A minibinder against an ArsR family transcriptional regulator

The surface our binder covers has three parts: a set of strands with a tyrosine lying nearby, a long loop, and a helical face rich in leucine. It belongs to an ArsR family transcriptional regulator from Bacillales. The binder, 93 residues long, lays its first helix over the strands, runs its second from the loop to the helical face, and sets its third alongside.

The target sequence, possibly one domain of the protein: MNNPQAIFPLQLECTLYFETNQYAYETVEGLSLRLGRNAADLVKTLEHLVKLDILQVDGEGLNAVYCYNQPKLVSGVELSWEKS

The starting binder: GASYKEIIERLLRKKGKRQNASEFSPEDVARFMNLLQTLLTLYKSSDSQDLKSRARDIMLEKRKILNSLSNEILGEQIEKAKEWRRQVSELFD

Predicted structure:
């Protein structure tokens, strides 16, 4: 059941979620509710996306919070303007 | 450990430091190319047509950004960018 090819759609779904919701901060439980996906599968997926530097994470266990590791080139100019 | 609020504040601080840098860095370009390559890999590997359609639209939008980058900015990523563009064109053009 946990074959890597079966997890690729979930990896894509999570990547797209954060790409389209670049300011989201999500626990595993919160994201499970938003996507309607199994929390255990999400933990594996989110950890993989953190290893790929697509997401950032802080916190421990069930309190860990994931957010998009936004490339500056995608929208960093807009954030830079807010500073200046 | 840390409360939810404290965790969010720490993540925001990390994001703010990176996003507030005054110039593009090789790390920012590499991160952008890593996102593009990940999207393409997952597109090819997914059997969900809805997700693939959404990924296609995002990659075509990102291609416009990539095409605006000079080779000076791309630096070490030039060959990865060329290959990514080639594969995207083969799939979608």
């Amino acid at each position: 059941m946990n074959n890597p090819q079966a997890i690729f759609p979930l990896q894509l779904e999570c990547t797209l979620y954060f790409e389209t919701n670049q300011y989201a901060y999500e626990t595993v439980e919160g994201l499970s509710l938003r996507l309607g996906r199994n929390a255990a599968d999400l933990v594996k997926t989110l950890e993989h996306l953190v290893k790929l530097d697509i997401l950032q994470v802080d916190g421990e266990g069930l309190n860990a919070v994931y957010c998009y590791n936004q490339p500056k080139l995608v929208s960093g100019v807009e954030l830079s303007w807010e500073k200046s | 450990g840390a409360s939810y609020k404290e965790i969010i504040e720490r993540l925001l601080r990390k994001k703010g430091k990176r996003q507030n840098a005054s110039e593009f860095s090789p790390e920012d370009v590499a991160r952008f190319m890593n996102l593009l390559q990940t999207l393409l890999t997952l597109y090819k590997s997914s059997d969900s047509q809805d997700l693939k359609s959404r990924a296609r639209d995002i990659m075509l939008e990102k291609r416009k950004i990539l095409n605006s980058l000079s080779n000076e900015i791309l630096g070490e990523q030039i060959e990865k960018a060329k290959e990514w563009r080639r594969q995207v064109s083969e799939l979608f053009d």

Every structure here, and the effect of every replacement, is computed rather than measured. Each trial alters the running best and is compared with it.

We begin with Gln19Val, which is predicted to be a wash. The binder's Gln19, in the first helix, rests against target Leu79, while valine finds no lasting partner. Binder Arg18 also loses a hydrogen bond to the backbone of target Gln70. These contacts appear to matter little here, and we keep the starting design.

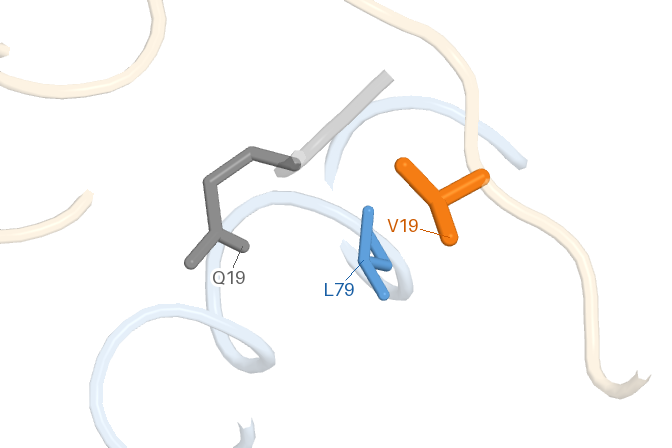
Gln19Val near target Leu79, with the old binder laid onto the new pose, the old side chain gray, the new one orange and the target residue blue. Here and below, any dashes link polar atoms that lie close in one sampled model; the text counts only contacts that most of the models share.

The variant with Ile7Thr and Ser46Met is predicted to bind the target worse. Binder Ile7 lies against target Asp58, Gly59, Asn63 and Val65, while binder Ser46 just grazes target Pro9 and Leu12. The variant cannot be placed reliably, so we have no new contacts to read. Threonine may offer too little nonpolar surface, or methionine may be too long for its loop position.

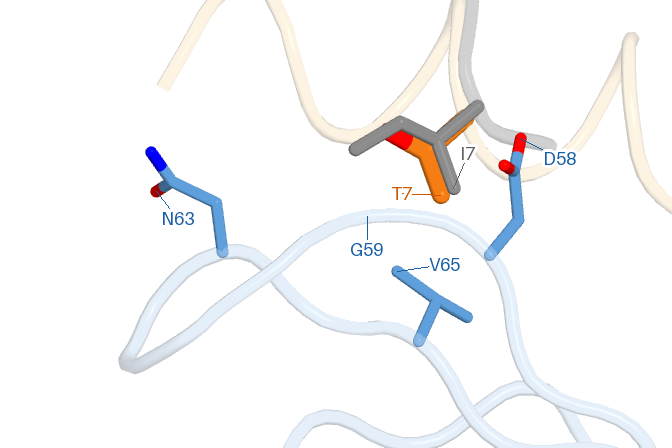
Ile7Thr with target Asp58, Gly59, Asn63 and Val65.

Carrying Phe32Ile, Leu35Arg and Leu51Asn, the binder forms a modelled interaction weaker than that of the running best. Its Phe32 and Leu35 both cover target Pro71, and its Leu51 meets Pro9, Leu12, Glu13 and Leu16 on the target's helical face. The new pose is uncertain, but putting charged or polar groups into largely greasy contacts is a plausible cost.

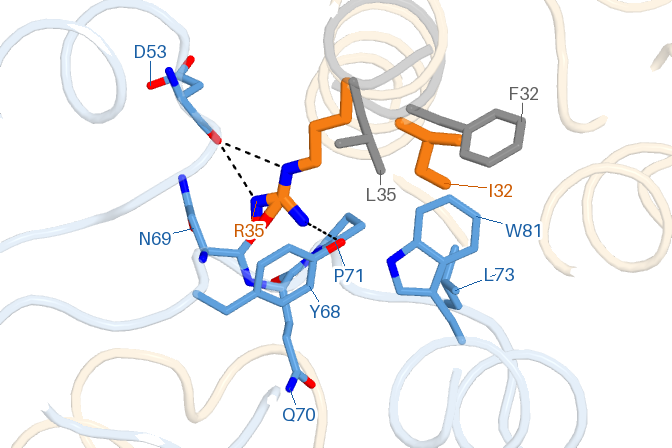
Leu35Arg and Phe32Ile with target residues including Asp53, Pro71 and Leu73.

Predicted affinity after Leu11Ile, Asp28Phe and Leu39Lys stands far below that of the running best. Binder Leu11 nestles among target Tyr25, Asp58, Val65 and Cys67. The binder's Asp28 touches target Lys72, and its Leu39 brushes target Thr15 and Leu16. No dependable pose emerges. Isoleucine's branching may fit poorly, or the new lysine may bury a charge, but we cannot separate the three replacements.

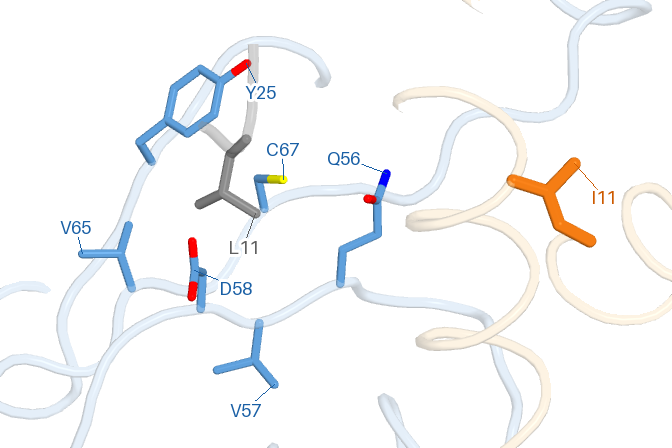
Leu11Ile, laid onto the earlier design's pose, with target Tyr25, Asp58, Val65 and Cys67.

When you put Arg18Ala and Ala55Thr into the binder, computed affinity falls. Binder Arg18 donates hydrogen bonds to target Asn69 and the backbone of Gln70, which an alanine side chain cannot do. Binder Ala55 sits against target Leu12 and Leu16, where threonine might be cramped. Both explanations are tentative, because the variant's placement is unresolved.

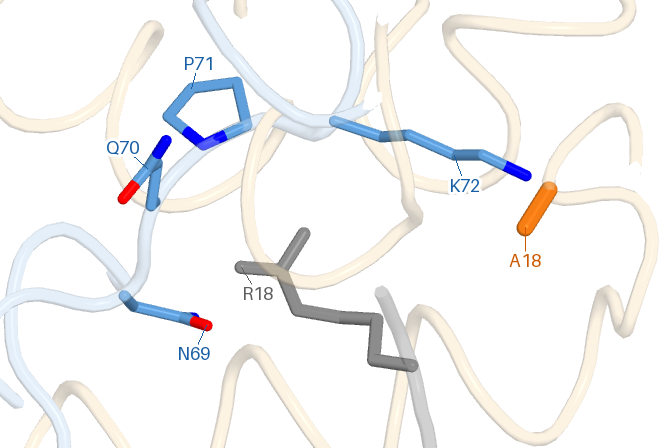
Arg18Ala, laid onto the earlier design's pose, with target Asn69, Gln70, Pro71 and Lys72.

According to the prediction, Ser46Thr and Ile58Thr make the binder far better at holding the target. With its extra methyl group, binder Thr46 settles onto target Pro9 and Leu12, which serine only skims. In the third helix, Ile58 leans on target Glu19, whereas Thr58 hardly reaches that residue or target Leu16. The gain could come from filling a small nonpolar gap, from withdrawing a greasy group from a charge, or both. This pair goes forward in the new running best.

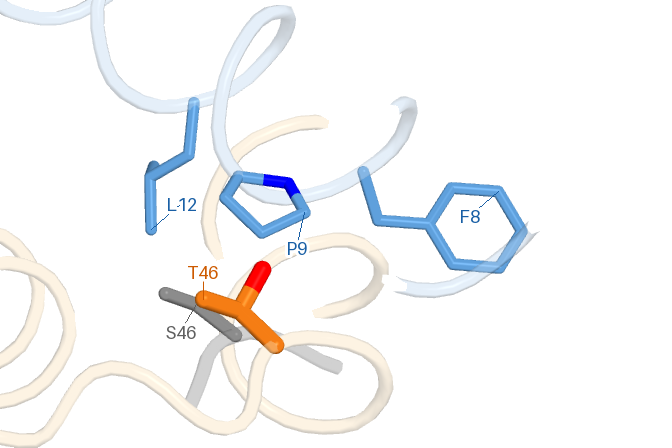
Ser46Thr with target Phe8, Pro9 and Leu12.

Now Ile7Glu, Lys15Met and Glu61Lys: a large predicted impairment. Binder Lys15 hydrogen-bonds to target Tyr25 and the backbone of Tyr68, and methionine keeps neither bond. Binder Glu7 loses the packing that isoleucine provides, perhaps repelled by target Asp58. Binder position 61 has no stable contact in either form. The pose shifts, and the binder's Tyr4 and Ile8 lose contacts too, suggesting a loosened first helix.

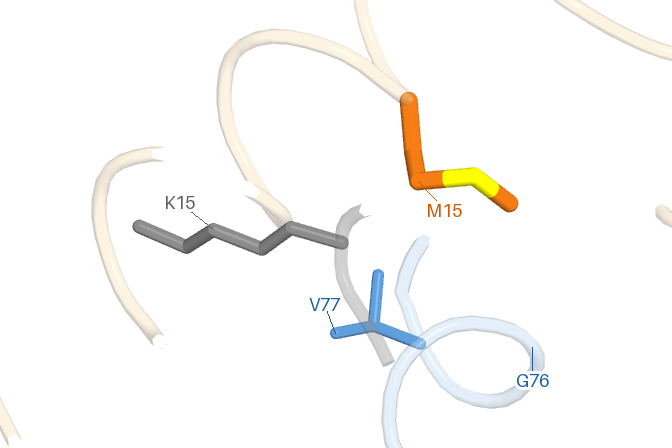
Lys15Met, with the old binder laid onto the new pose, near target Gly76 and Val77.

The variant with Phe24Val, Arg31Ala and Ser45Ala is expected to bind the target better. Binder Val24 still covers target Leu73 and Val74, and binder Ala45 offers a nonpolar methyl to target Phe8. At binder position 31, alanine gives up the salt bridge to target Asp53 but still touches it, so that bridge seems dispensable. Meanwhile binder Gln19 gains a hydrogen bond to the backbone of target Gln70. No single replacement can take the credit, and all three go forward.

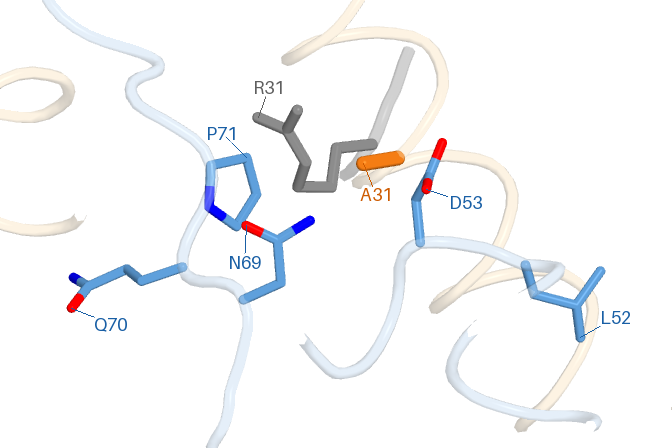
Arg31Ala with target Leu52, Asp53, Asn69, Gln70 and Pro71.

Carrying Lys15Val, Phe32Leu and Leu51Phe, the binder forms a predicted interaction far weaker than that of the running best. Valine cannot reproduce the hydrogen bonds from binder Lys15 to target Tyr25 and the backbones of Gln22 and Tyr68. The other replacements remove a ring from target Pro71 and Leu73 and add one by target Pro9, Leu12 and Glu13. Without a trustworthy pose, any of them could be responsible.

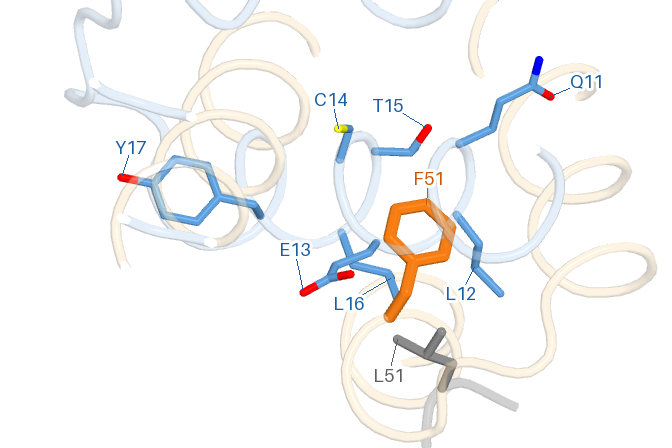
Leu51Phe, laid onto the earlier design's pose, with target residues including Leu12, Glu13 and Leu16.

Modelled affinity after Leu11Ala and Asn34Thr stands far below that of the running best. Binder Ala11 retains target Tyr25 but no longer reaches Asp58, Val65 or Cys67 on the target's strands. Binder Thr34 loses asparagine's hydrogen bond to the backbone of target Leu52. The pose shifts, plausibly because two separate anchors weaken together.

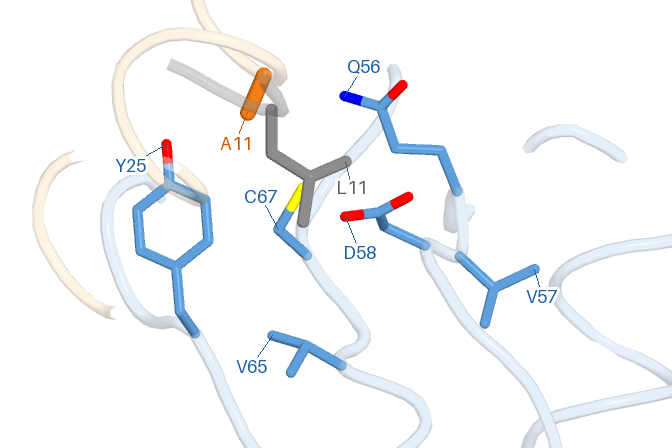
Leu11Ala with target Tyr25, Asp58, Val65 and Cys67.

When you put Leu42Gly into the binder, predicted affinity rises. Leucine, in the second helix, presses on target Phe8, Gln11 and Leu12, while glycine makes only glancing contact and usually destabilizes a helix. The local contacts therefore don't explain the gain. Elsewhere, though, binder Leu11 picks up target Gln56 and Val57, and binder Asn34 picks up target Ile54, while a few other contacts go. Removing bulk may let the helices seat differently. Gly42 joins the running best.

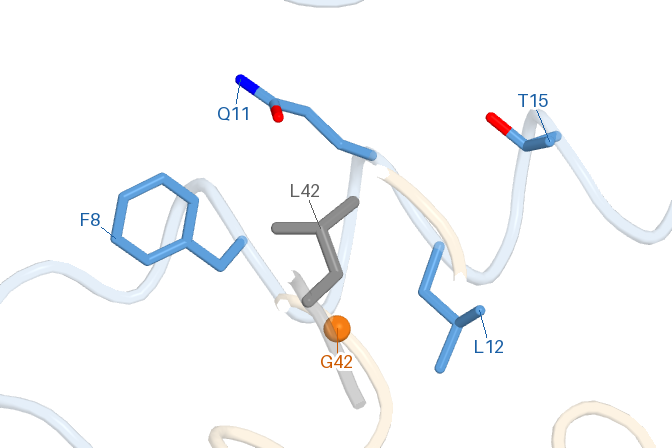
Leu42Gly with target Phe8, Gln11, Leu12 and Thr15.

Next, Lys5Glu: by the prediction, a probable wash. Neither side chain at this first-helix position holds a contact with the target, which may be why reversing the charge matters so little. The running best stays as it is.

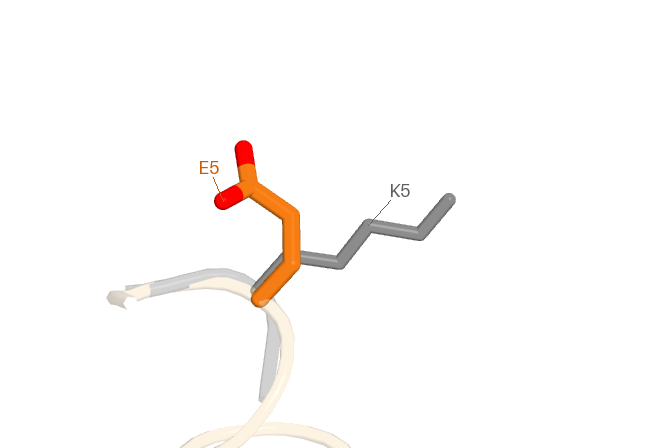
Lys5Glu, with no target residue near enough to draw.

The variant with Gln19Arg, Thr38Leu and Thr41Asp is predicted to bind the target worse. Binder Arg19 loses the hydrogen bonds that Gln19 makes with target Gln70 and Lys72. Binder Asp41 gives up threonine's contact with target Phe8, an unappealing partner for a carboxylate. Binder Leu38 keeps target Gln11 and Ile54 and adds Thr15, but any benefit from that is apparently outweighed.

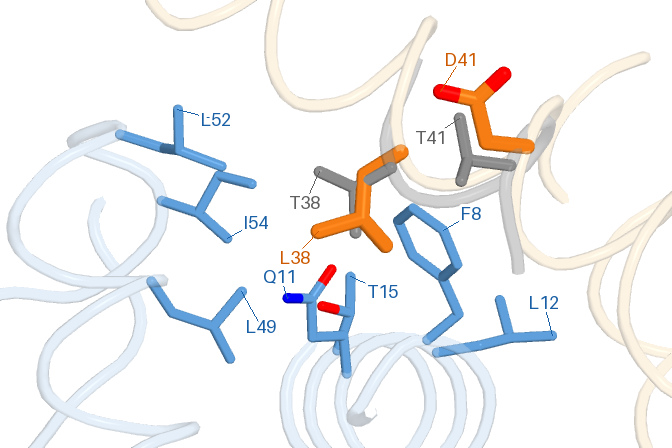
Thr38Leu and Thr41Asp with target residues including Phe8, Gln11, Thr15 and Ile54.

Carrying Leu35Tyr, Leu39Asn and Arg54Gly, the binder forms a computed interaction far weaker than that of the running best. Binder Leu35 rests on target Ile54, and binder Leu39 and Arg54 both cover target Leu16. The variant has no convincing placement. We can suspect crowding by tyrosine, lost nonpolar cover, or a third helix loosened by glycine.

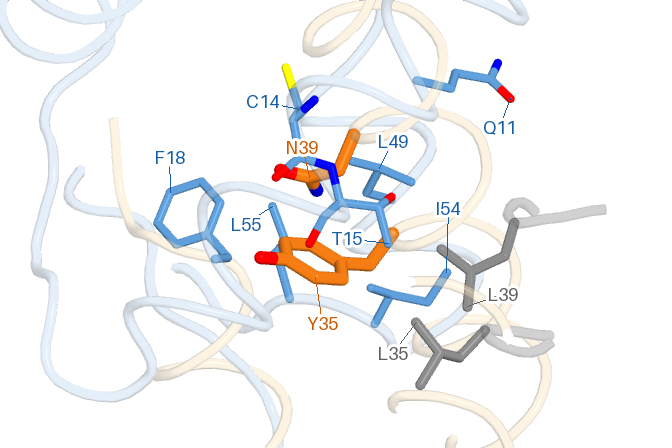
Leu35Tyr and Leu39Asn, laid onto the earlier design's pose, with target residues including Thr15, Phe18 and Ile54.

Expected affinity after Glu23Tyr stands level with that of the running best. The glutamate, in a binder loop, only skims target Lys72 and Ser75, and tyrosine only skims that lysine. The ring seems to find nothing to settle against, and it is not carried forward.

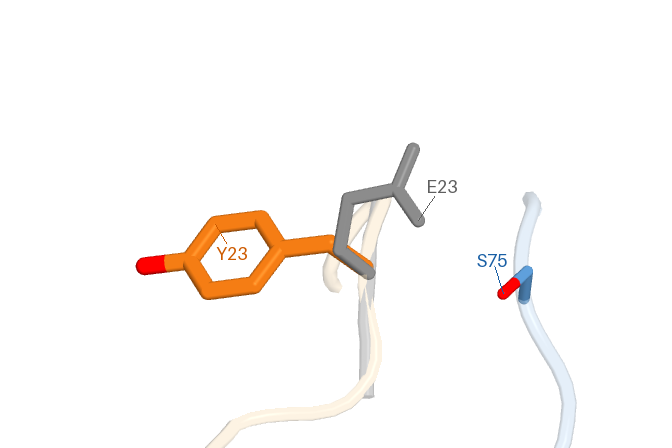
Glu23Tyr near target Ser75.

When you put Ile7Lys, Thr38Val and Asn71Asp into the binder, predicted affinity holds. Binder Lys7, with its long hydrocarbon stem, still lies on target Asp58 and Val65, and it adds a hydrogen bond to the backbone of target Asn63. Binder Val38, shaped much like threonine, keeps target Gln11 and Ile54 and adds Thr15. Binder position 71 has no lasting contact either way. The running best is unchanged.

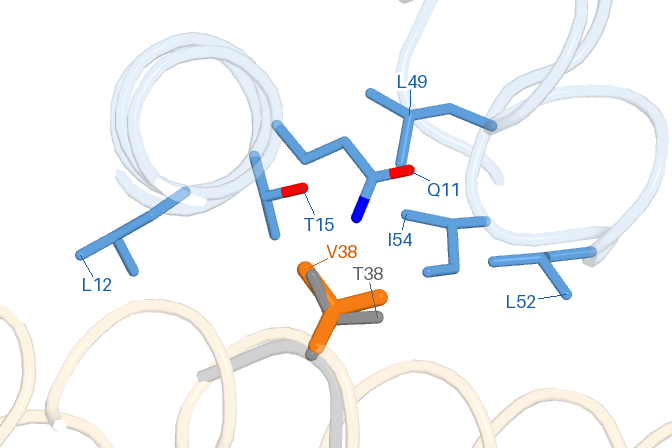
Thr38Val with target residues including Gln11, Thr15 and Ile54.

According to the prediction, Arg10Met, Lys15Asn and Arg18Glu make the binder worse at holding the target. All three remove positive charges from the first helix. Gone are the salt bridge from binder Arg10 to target Asp58, the hydrogen bonds from binder Lys15 to target Gln22 and Tyr25, and the one from binder Arg18 to target Asn69. None of the new side chains finds a steady partner and the pose moves, suggesting that these polar links together help position the helix.

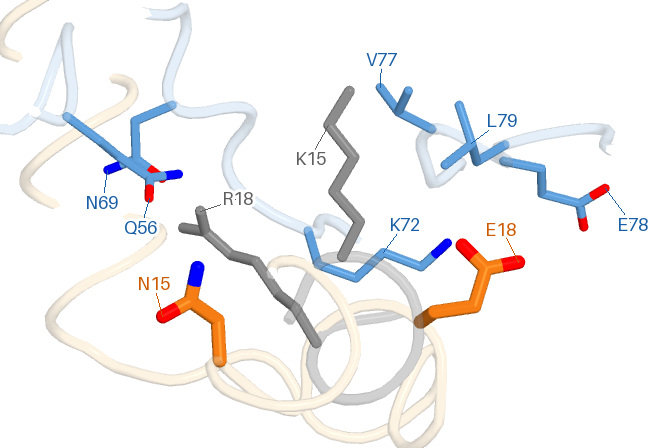
Arg18Glu and Lys15Asn, with the old binder laid onto the new pose, near target residues including Asn69, Lys72 and Glu78.

Now Gln19Ile, Thr38Asn and Glu79Asp: a probable impairment, as modelled. Binder Ile19 trades hydrogen bonds with target Gln70 and Lys72 for contact with target Trp81. Binder Asn38 stays on target Ile54 and hydrogen-bonds to target Thr15, while binder position 79 remains out of contact. Binder Lys15 also loses its hydrogen bonds, so the polar losses may outweigh the new contacts. These replacements are left behind.

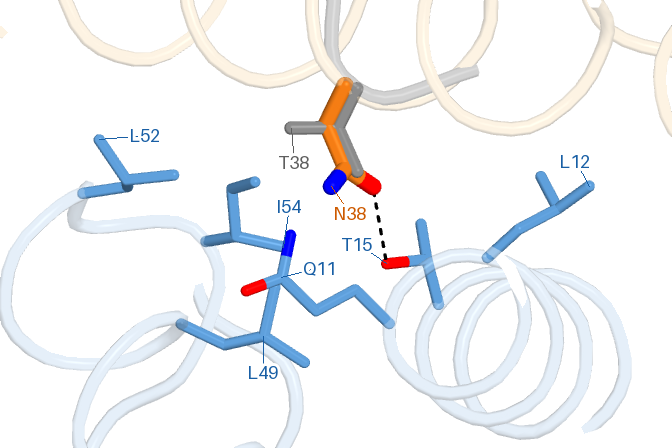
Thr38Asn with target residues including Gln11, Thr15 and Ile54.

The best design overall thus carries Phe24Val, Arg31Ala, Leu42Gly, Ser45Ala, Ser46Thr and Ile58Thr. It is predicted to bind far better than the start, and its interface is modelled with confidence.

Its sequence: GASYKEIIERLLRKKGKRQNASEVSPEDVAAFMNLLQTLLTGYKATDSQDLKSRARDTMLEKRKILNSLSNEILGEQIEKAKEWRRQVSELFD

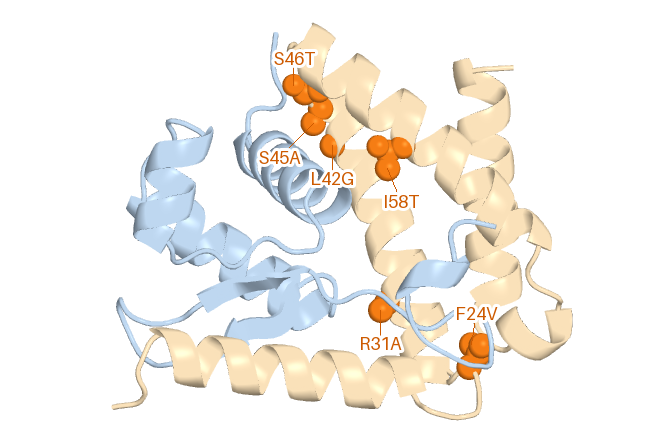
The whole final complex, with the target pale blue, the binder pale orange and the side chains that differ from the start as orange spheres.

So what does this target want from a binder? Along the first helix, the predictions favor leucine at position 11, reaching from target Tyr25 across the strands, with long polar side chains around it: Arg10 for target Asp58, Lys15 for target Tyr25 and nearby backbone, and Arg18 and Gln19 for the target's long loop. Binder position 7 seems to need a substantial hydrocarbon portion, which isoleucine or lysine can supply.

Across the second and third helices, the predictions favor keeping the binder's nonpolar Phe32, Leu35, Leu39 and Leu51, along with Asn34 for its hydrogen bond to the target backbone. Near target Phe8, Pro9 and Leu12, they favor small binder residues: Gly42, Ala45 and Thr46. Compact side chains also suit binder positions 24, 31, 38 and 58. Of the retained replacements, only Leu42Gly is tested alone, so most of this advice rests on groups.

What the predictions disfavor is stripping hydrogen-bond donors from binder positions 15 and 18, placing an acid beside target Asp58 or Phe8, and swapping the binder's leucines at 35, 39 and 51 for polar or bulkier residues.